Researcher: This site on a Streptomycetaceae bacteriocin of the lactococcin 972 family mixes aromatic side chains with charged and polar ones. How can a nanobody cover the first while satisfying the second? Both chains are numbered sequentially, without an antibody scheme.

Target: MAAASLAGISVVGISGTAHAGTTGSVSISVPGCIGHLNLAPNWAYGHLDSYTTTCWLTVFDRNDQTGKVSSQTISYGPGGSGDTGQFYHDSVVHAVAMAISNGSQSNDTAWYH

Starting nanobody: QVQLVESGGGLVQAGGSLRLSCAASGFTYRIISMRWYRQAPGKEREWVAAISWSDGVTYYADSVKGRFTISRDNAKNTVYLQMNSLKPEDTAVYYCNVLLWERRSGVLEYWGQGTQVTVSA

Backbone model:
Amino acid sequence: MAAASLAGISVVGISGTAHAGTTGSVSISVPGCIGHLNLAPNWAYGHLDSYTTTCWLTVFDRNDQTGKVSSQTISYGPGGSGDTGQFYHDSVVHAVAMAISNGSQSNDTAWYH
Amino acid sequence: QVQLVESGGGLVQAGGSLRLSCAASGFTYRIISMRWYRQAPGKEREWVAAISWSDGVTYYADSVKGRFTISRDNAKNTVYLQMNSLKPEDTAVYYCNVLLWERRSGVLEYWGQGTQVTVSA
Repeated sequence: MAAASLAGISVVGISGTAHAGTTGSVSISVPGCIGHLNLAPNWAYGHLDSYTTTCWLTVFDRNDQTGKVSSQTISYGPGGSGDTGQFYHDSVVHAVAMAISNGSQSNDTAWYH
Repeated sequence: QVQLVESGGGLVQAGGSLRLSCAASGFTYRIISMRWYRQAPGKEREWVAAISWSDGVTYYADSVKGRFTISRDNAKNTVYLQMNSLKPEDTAVYYCNVLLWERRSGVLEYWGQGTQVTVSA
């Protein structure tokens, strides 16, 4: 059984260990935009609040065995908000990060396992 | 316009070494990662190595681990592939690949045109 998702991990009768990732919420902003990277033990997603301008938010997932990166970008105009889809993360293989932009200014997080 | 300029390919005897370079230009976006792929005649393109730009973490395919080293020069937006202990099986066109983050588009991927590496017995 692969230890890739919180809901998909079943370890009854398996000697392997699920490697739960960092939990919490990391916030970054640029003028007019606030983003939250929400971290659960084995998944993560981004939330974008756009206030005064059009904002873009990208969540990245990096496989630390291969360096392969996948991502999703969302965008909302003034007053909009929403979430990305979910990405797997854990303490060993899958790291996540997030970037935010108002079109001219940007900010980003570190990579979290 | 984004450009990837590869160099350093050539003909080398088995056991020898080559150093490939790839310089990325024509953008103001952030580099997420740079990668090397290769394609031998009659085979599918395969991943060789990658480097994450912000933290410098490196990754290698099993077939080259221990023989190839990827590195970067952040100031020049340039990635290198040091290839040691070359084997005839390493003969291929080597392609540079970059993932960029663009403030209004998200992640964009670009490929170089490739450089030939030929390893003779």

Modeller: Each trial is compared with the baseline, the best design so far. All structures, and all verdicts on binding, are computed rather than measured.

Researcher: True or false: R104W, in CDR3, would outperform the baseline.

Modeller: False, it is predicted to bind far worse. The binder's R104 lies against target W56 and hydrogen-bonds to the backbone of target W56 and G103. With tryptophan, no reliable pose emerges. This spot may suit a flexible cation better than a bulky ring.

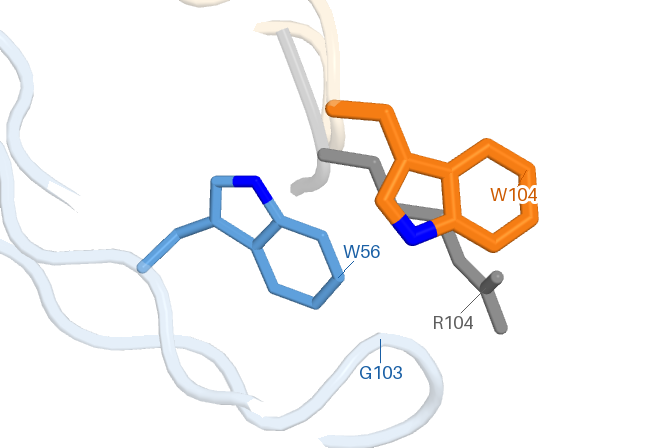
R104W beside target W56 and G103, with the old side chain gray, the new one orange and target residues blue. The close-ups each come from a single predicted structure, whose polar contacts are dashed; the text counts only contacts that most of the models share.

Researcher: How does its neighbour's replacement, R103Q, affect the favourability of binding?

Modeller: It goes down in the prediction. Arginine touches target S101, S104 and S106, with a backbone hydrogen bond to S101. Glutamine touches and bonds to S101 alone, and binder R104 loses some contacts. Which change matters, if any, is unclear.

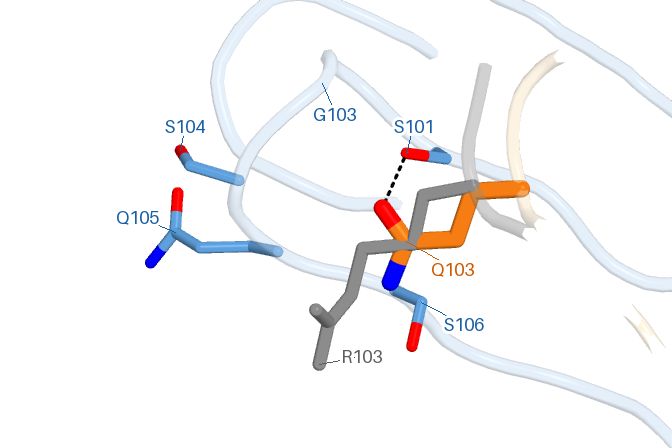
R103Q with target S101, S104 and S106.

Researcher: What happens to binding with S52A, in CDR2?

Modeller: It likely falls steeply. Serine hydrogen-bonds to target R62, while alanine leaves the pose uncertain. A nonpolar side chain may sit poorly beside that charge.

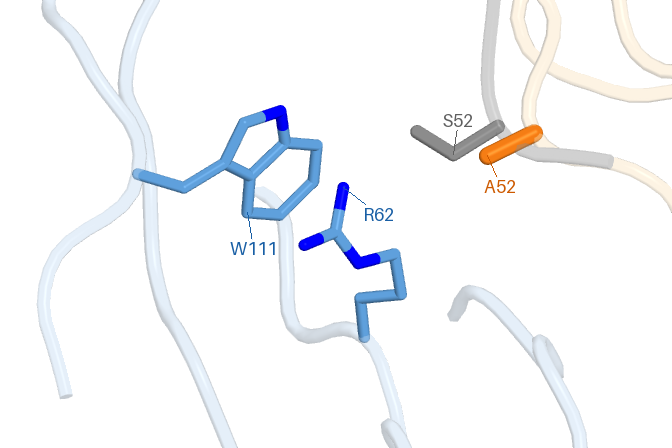
S52A with target R62 and W111.

Researcher: What is the expected affinity change for S52Y with D55Q?

Modeller: A predicted decrease. Both original residues engage target R62, D55 through a salt bridge, and the variant has no dependable placement. Added bulk or lost charge could be responsible.

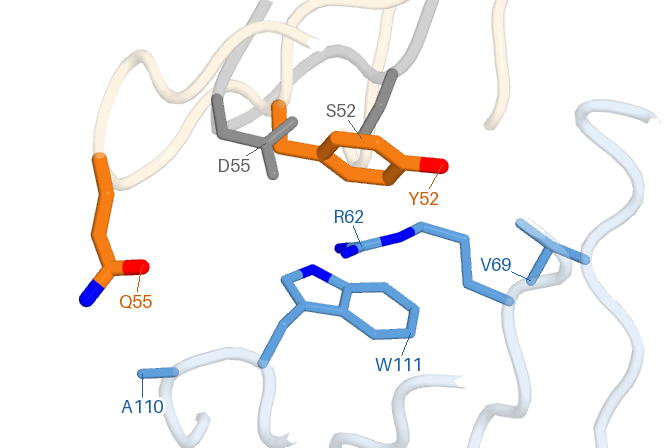
S52Y and D55Q near target R62 and W111.

Researcher: Would R103Q with R104K be worth keeping?

Modeller: No, predicted binding declines. Glutamine again reaches only target S101. Lysine stays against target W56 but lacks the arginine's hydrogen bonds. Since R103Q alone also loses ground, lysine need not be at fault.

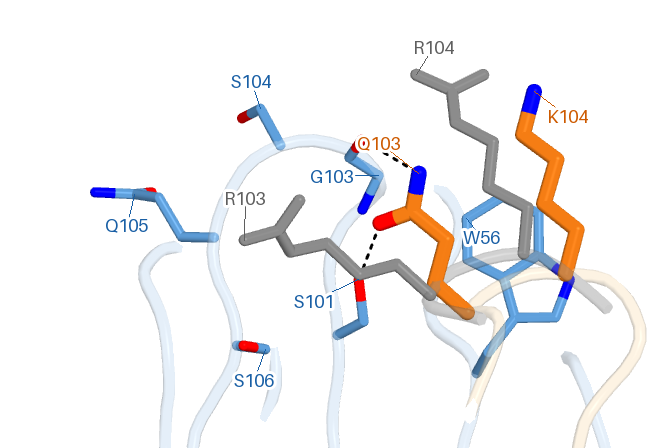
R103Q and R104K with target W56, S101 and G103.

Researcher: True or false: Y59D, in CDR2, would beat the baseline.

Modeller: False, modelled binding is much weaker. Tyrosine hydrogen-bonds to target R62 and D64 and rests against D64, T66 and G67. Aspartate gives no trustworthy pose, plausibly because it is too short and brings negative charge near target D64.

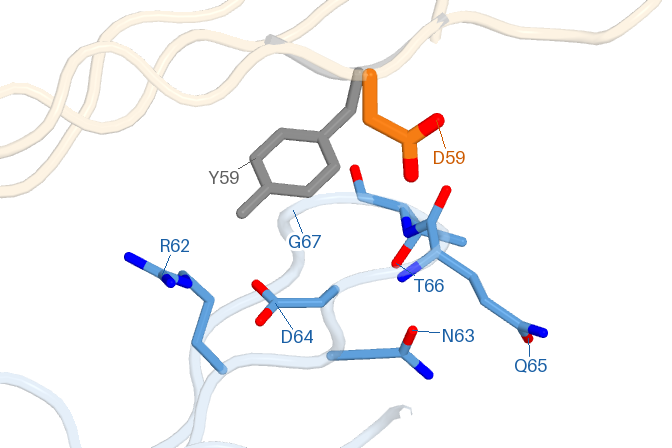
Y59D, laid onto the earlier design's pose, with target R62, D64, T66 and G67.

Researcher: How do Y59H and R104F together affect favourability?

Modeller: It drops sharply in the model, and the pose is unresolved. Histidine lacks tyrosine's reach toward target R62 and D64, and phenylalanine removes the cation beside target W56. Their effects cannot be separated.

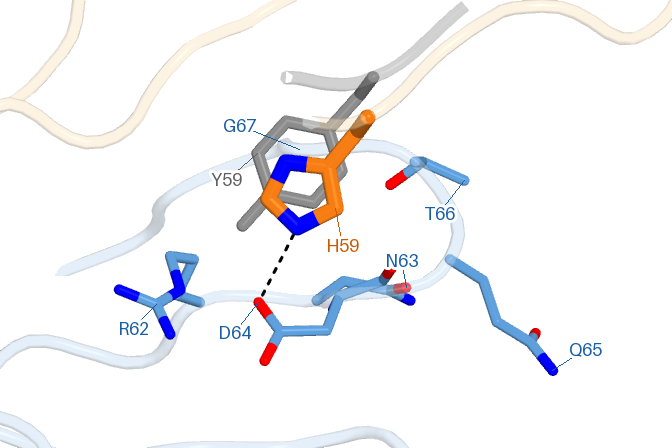
Y59H with target R62, D64, T66 and G67.

Researcher: What happens with W101M and R103Y, both in CDR3?

Modeller: Binding likely goes down a long way. Binder W101 hydrogen-bonds to target T58 and spans T58, F60, A99, S101 and S106. The variant cannot be placed with confidence. Losing that broad ring is a plausible cause, but tyrosine may contribute.

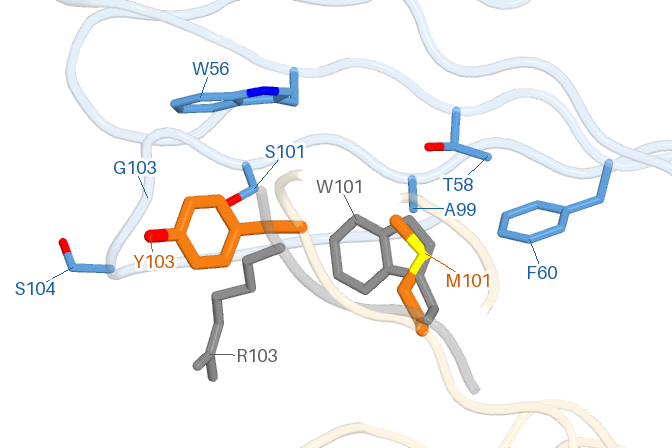
W101M and R103Y with target T58, F60, A99 and S101.

Researcher: What affinity change is expected from R30K, in CDR1?

Modeller: A predicted increase, making this the new baseline. Lysine keeps arginine's contact and salt bridge with target D108. Elsewhere, binder S52 settles against target R62, and binder R104 loses its hydrogen bond to target G103. These small shifts do not clearly explain the gain.

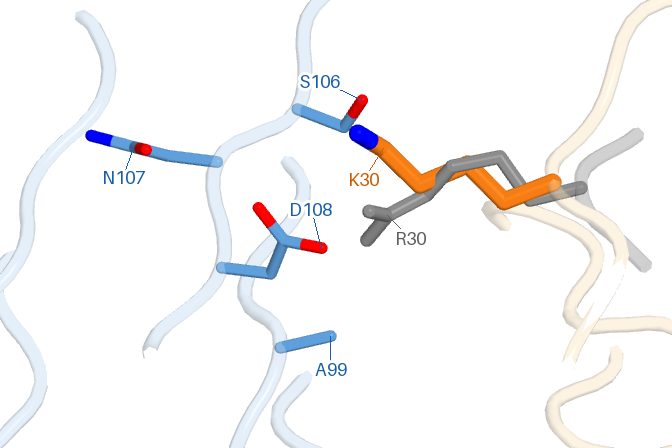
R30K with target S106 and D108.

Researcher: Would D55N be worth adopting?

Modeller: No, computed binding declines greatly. Aspartate forms a salt bridge with target R62, whereas asparagine only grazes it, and binder S52 loses its hold on R62 too. The two side chains are similar in shape, which suggests that the charge matters.

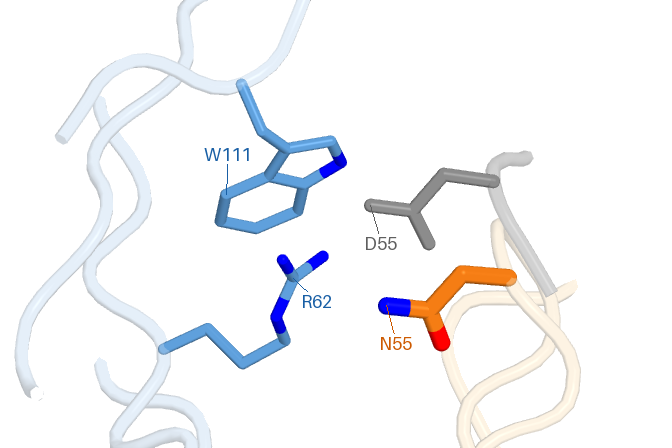
D55N with target R62 and W111.

Researcher: True or false: S52V would outperform the baseline.

Modeller: False, it is predicted to fall far short. Serine's hydrogen bond and close fit to target R62 give way to an uncertain pose. As with alanine, a nonpolar group seems unwelcome here.

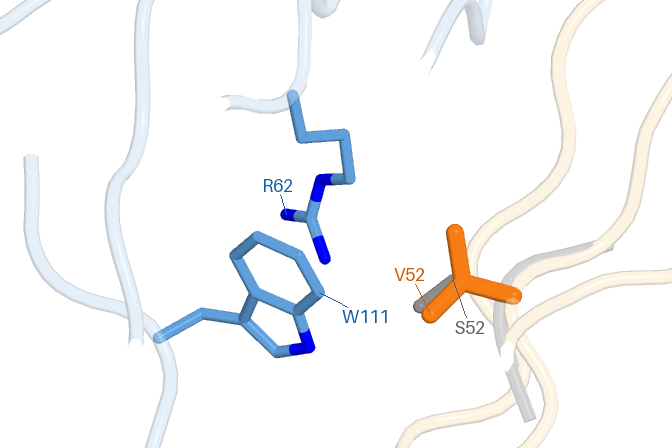
S52V with target R62 and W111.

Researcher: How does R103P affect favourability?

Modeller: It goes up in the prediction, so proline joins K30 in the baseline. Of arginine's three target serines, proline touches only S101, without the hydrogen bond. Binder W101 loses contact with target S101, and binder R104 loses its bond to target W56 and its contact with G103. Contacts therefore cannot explain the gain. Proline may stiffen CDR3 in a useful shape.

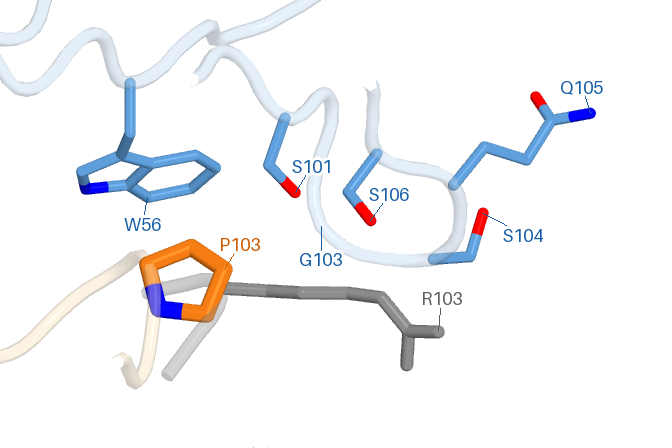
R103P with target S101, S104 and S106.

Researcher: What happens with S52G and V57I, both in CDR2?

Modeller: Binding likely stays put, and the baseline stands. Glycine gives up the hydrogen bond and only brushes target R62. Isoleucine, like valine, skims R62, and now D64 too. That bond is apparently dispensable in this pair, though isoleucine might be compensating.

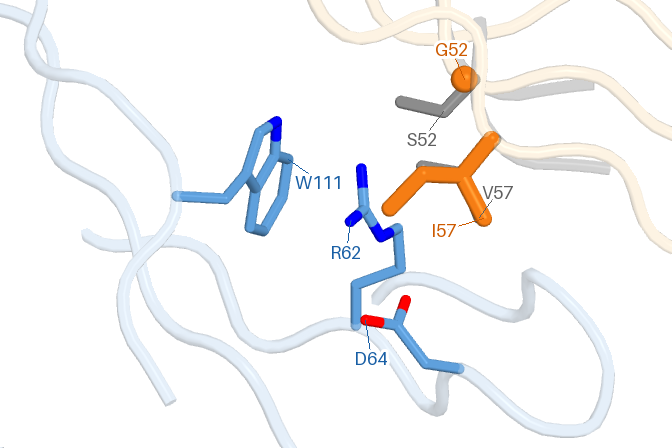
S52G and V57I with target R62 and D64.

Researcher: What is the expected affinity change for D55L?

Modeller: A large predicted decrease. Leucine cannot form the salt bridge to target R62, and no convincing pose appears. This again points to a need for negative charge.

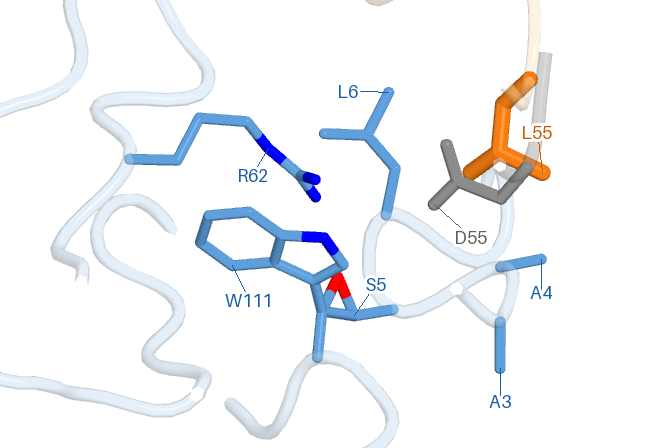
D55L with target R62 and W111.

Researcher: Would R104K alone be worth keeping?

Modeller: Not especially; predicted binding barely changes, so arginine stays. In this baseline, arginine simply lies against target W56, and lysine does the same. Either cation could interact favourably with that ring.

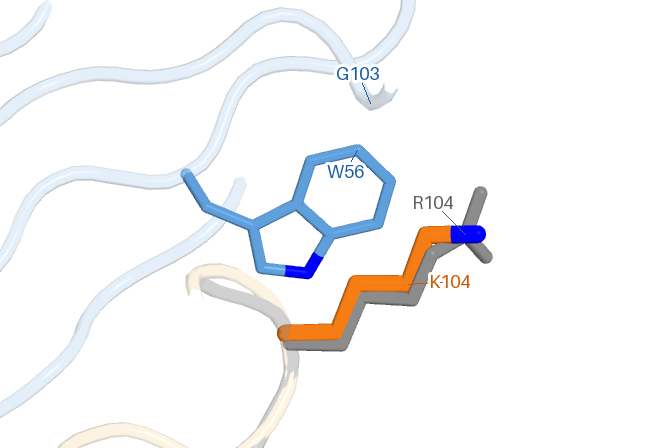
R104K with target W56 and G103.

Researcher: True or false: R35Y in CDR1, with L99D in CDR3, would outperform the baseline.

Modeller: True, it is predicted to, and both are kept. R35 has no steady target contact, whereas tyrosine hydrogen-bonds to the backbone of target G67 and lies along K68. Aspartate trades leucine's contact with target V69 for a light touch on K68 and V69. Binder E109 also gains a salt bridge to K68. A less positive binder surface may suit that lysine, but neither replacement can be credited alone.

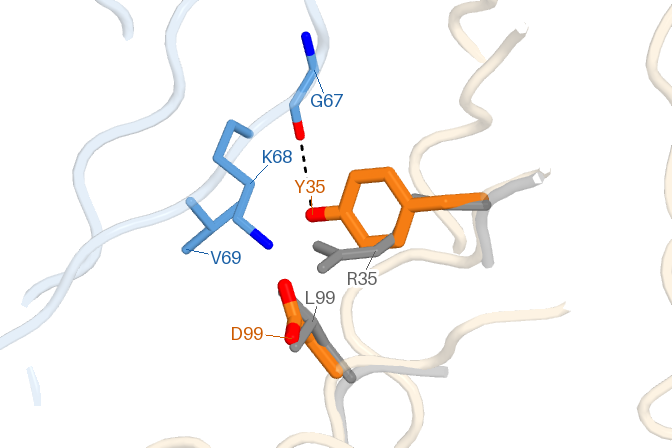
R35Y and L99D with target G67, K68 and V69.

Researcher: Which design is best overall?

Modeller: The one carrying R30K, R35Y, L99D and R103P. It has a confidently modelled interface and is predicted to bind far better than the start.

Final nanobody: QVQLVESGGGLVQAGGSLRLSCAASGFTYKIISMYWYRQAPGKEREWVAAISWSDGVTYYADSVKGRFTISRDNAKNTVYLQMNSLKPEDTAVYYCNVDLWEPRSGVLEYWGQGTQVTVSA

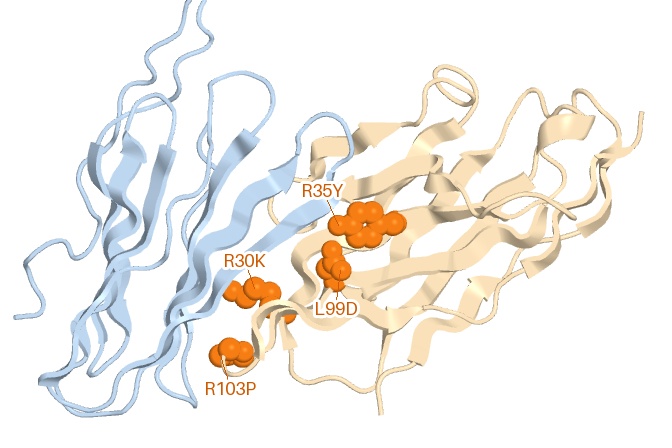
The final complex, with the target pale blue, the binder pale orange and side chains that differ from the start as orange spheres.

Researcher: So what does this target want from a binder?

Modeller: The predictions favour an acid at binder position 55 for target R62, with serine at 52 and tyrosine at 59 bridging R62 and D64. They favour lysine at 30 for target D108, proline at 103, and arginine or lysine at 104 against target W56. Around target K68, they favour Y35 and D99 as a pair, alongside binder E109.

Binder W101 covers the patch around target T58 and F60, although it is never replaced alone. Binder I32 and V107 also cover F60, but remain untested.

The predictions argue against neutral residues at binder position 55, alanine or valine at 52, aspartate at 59, glutamine at 103 and tryptophan at 104.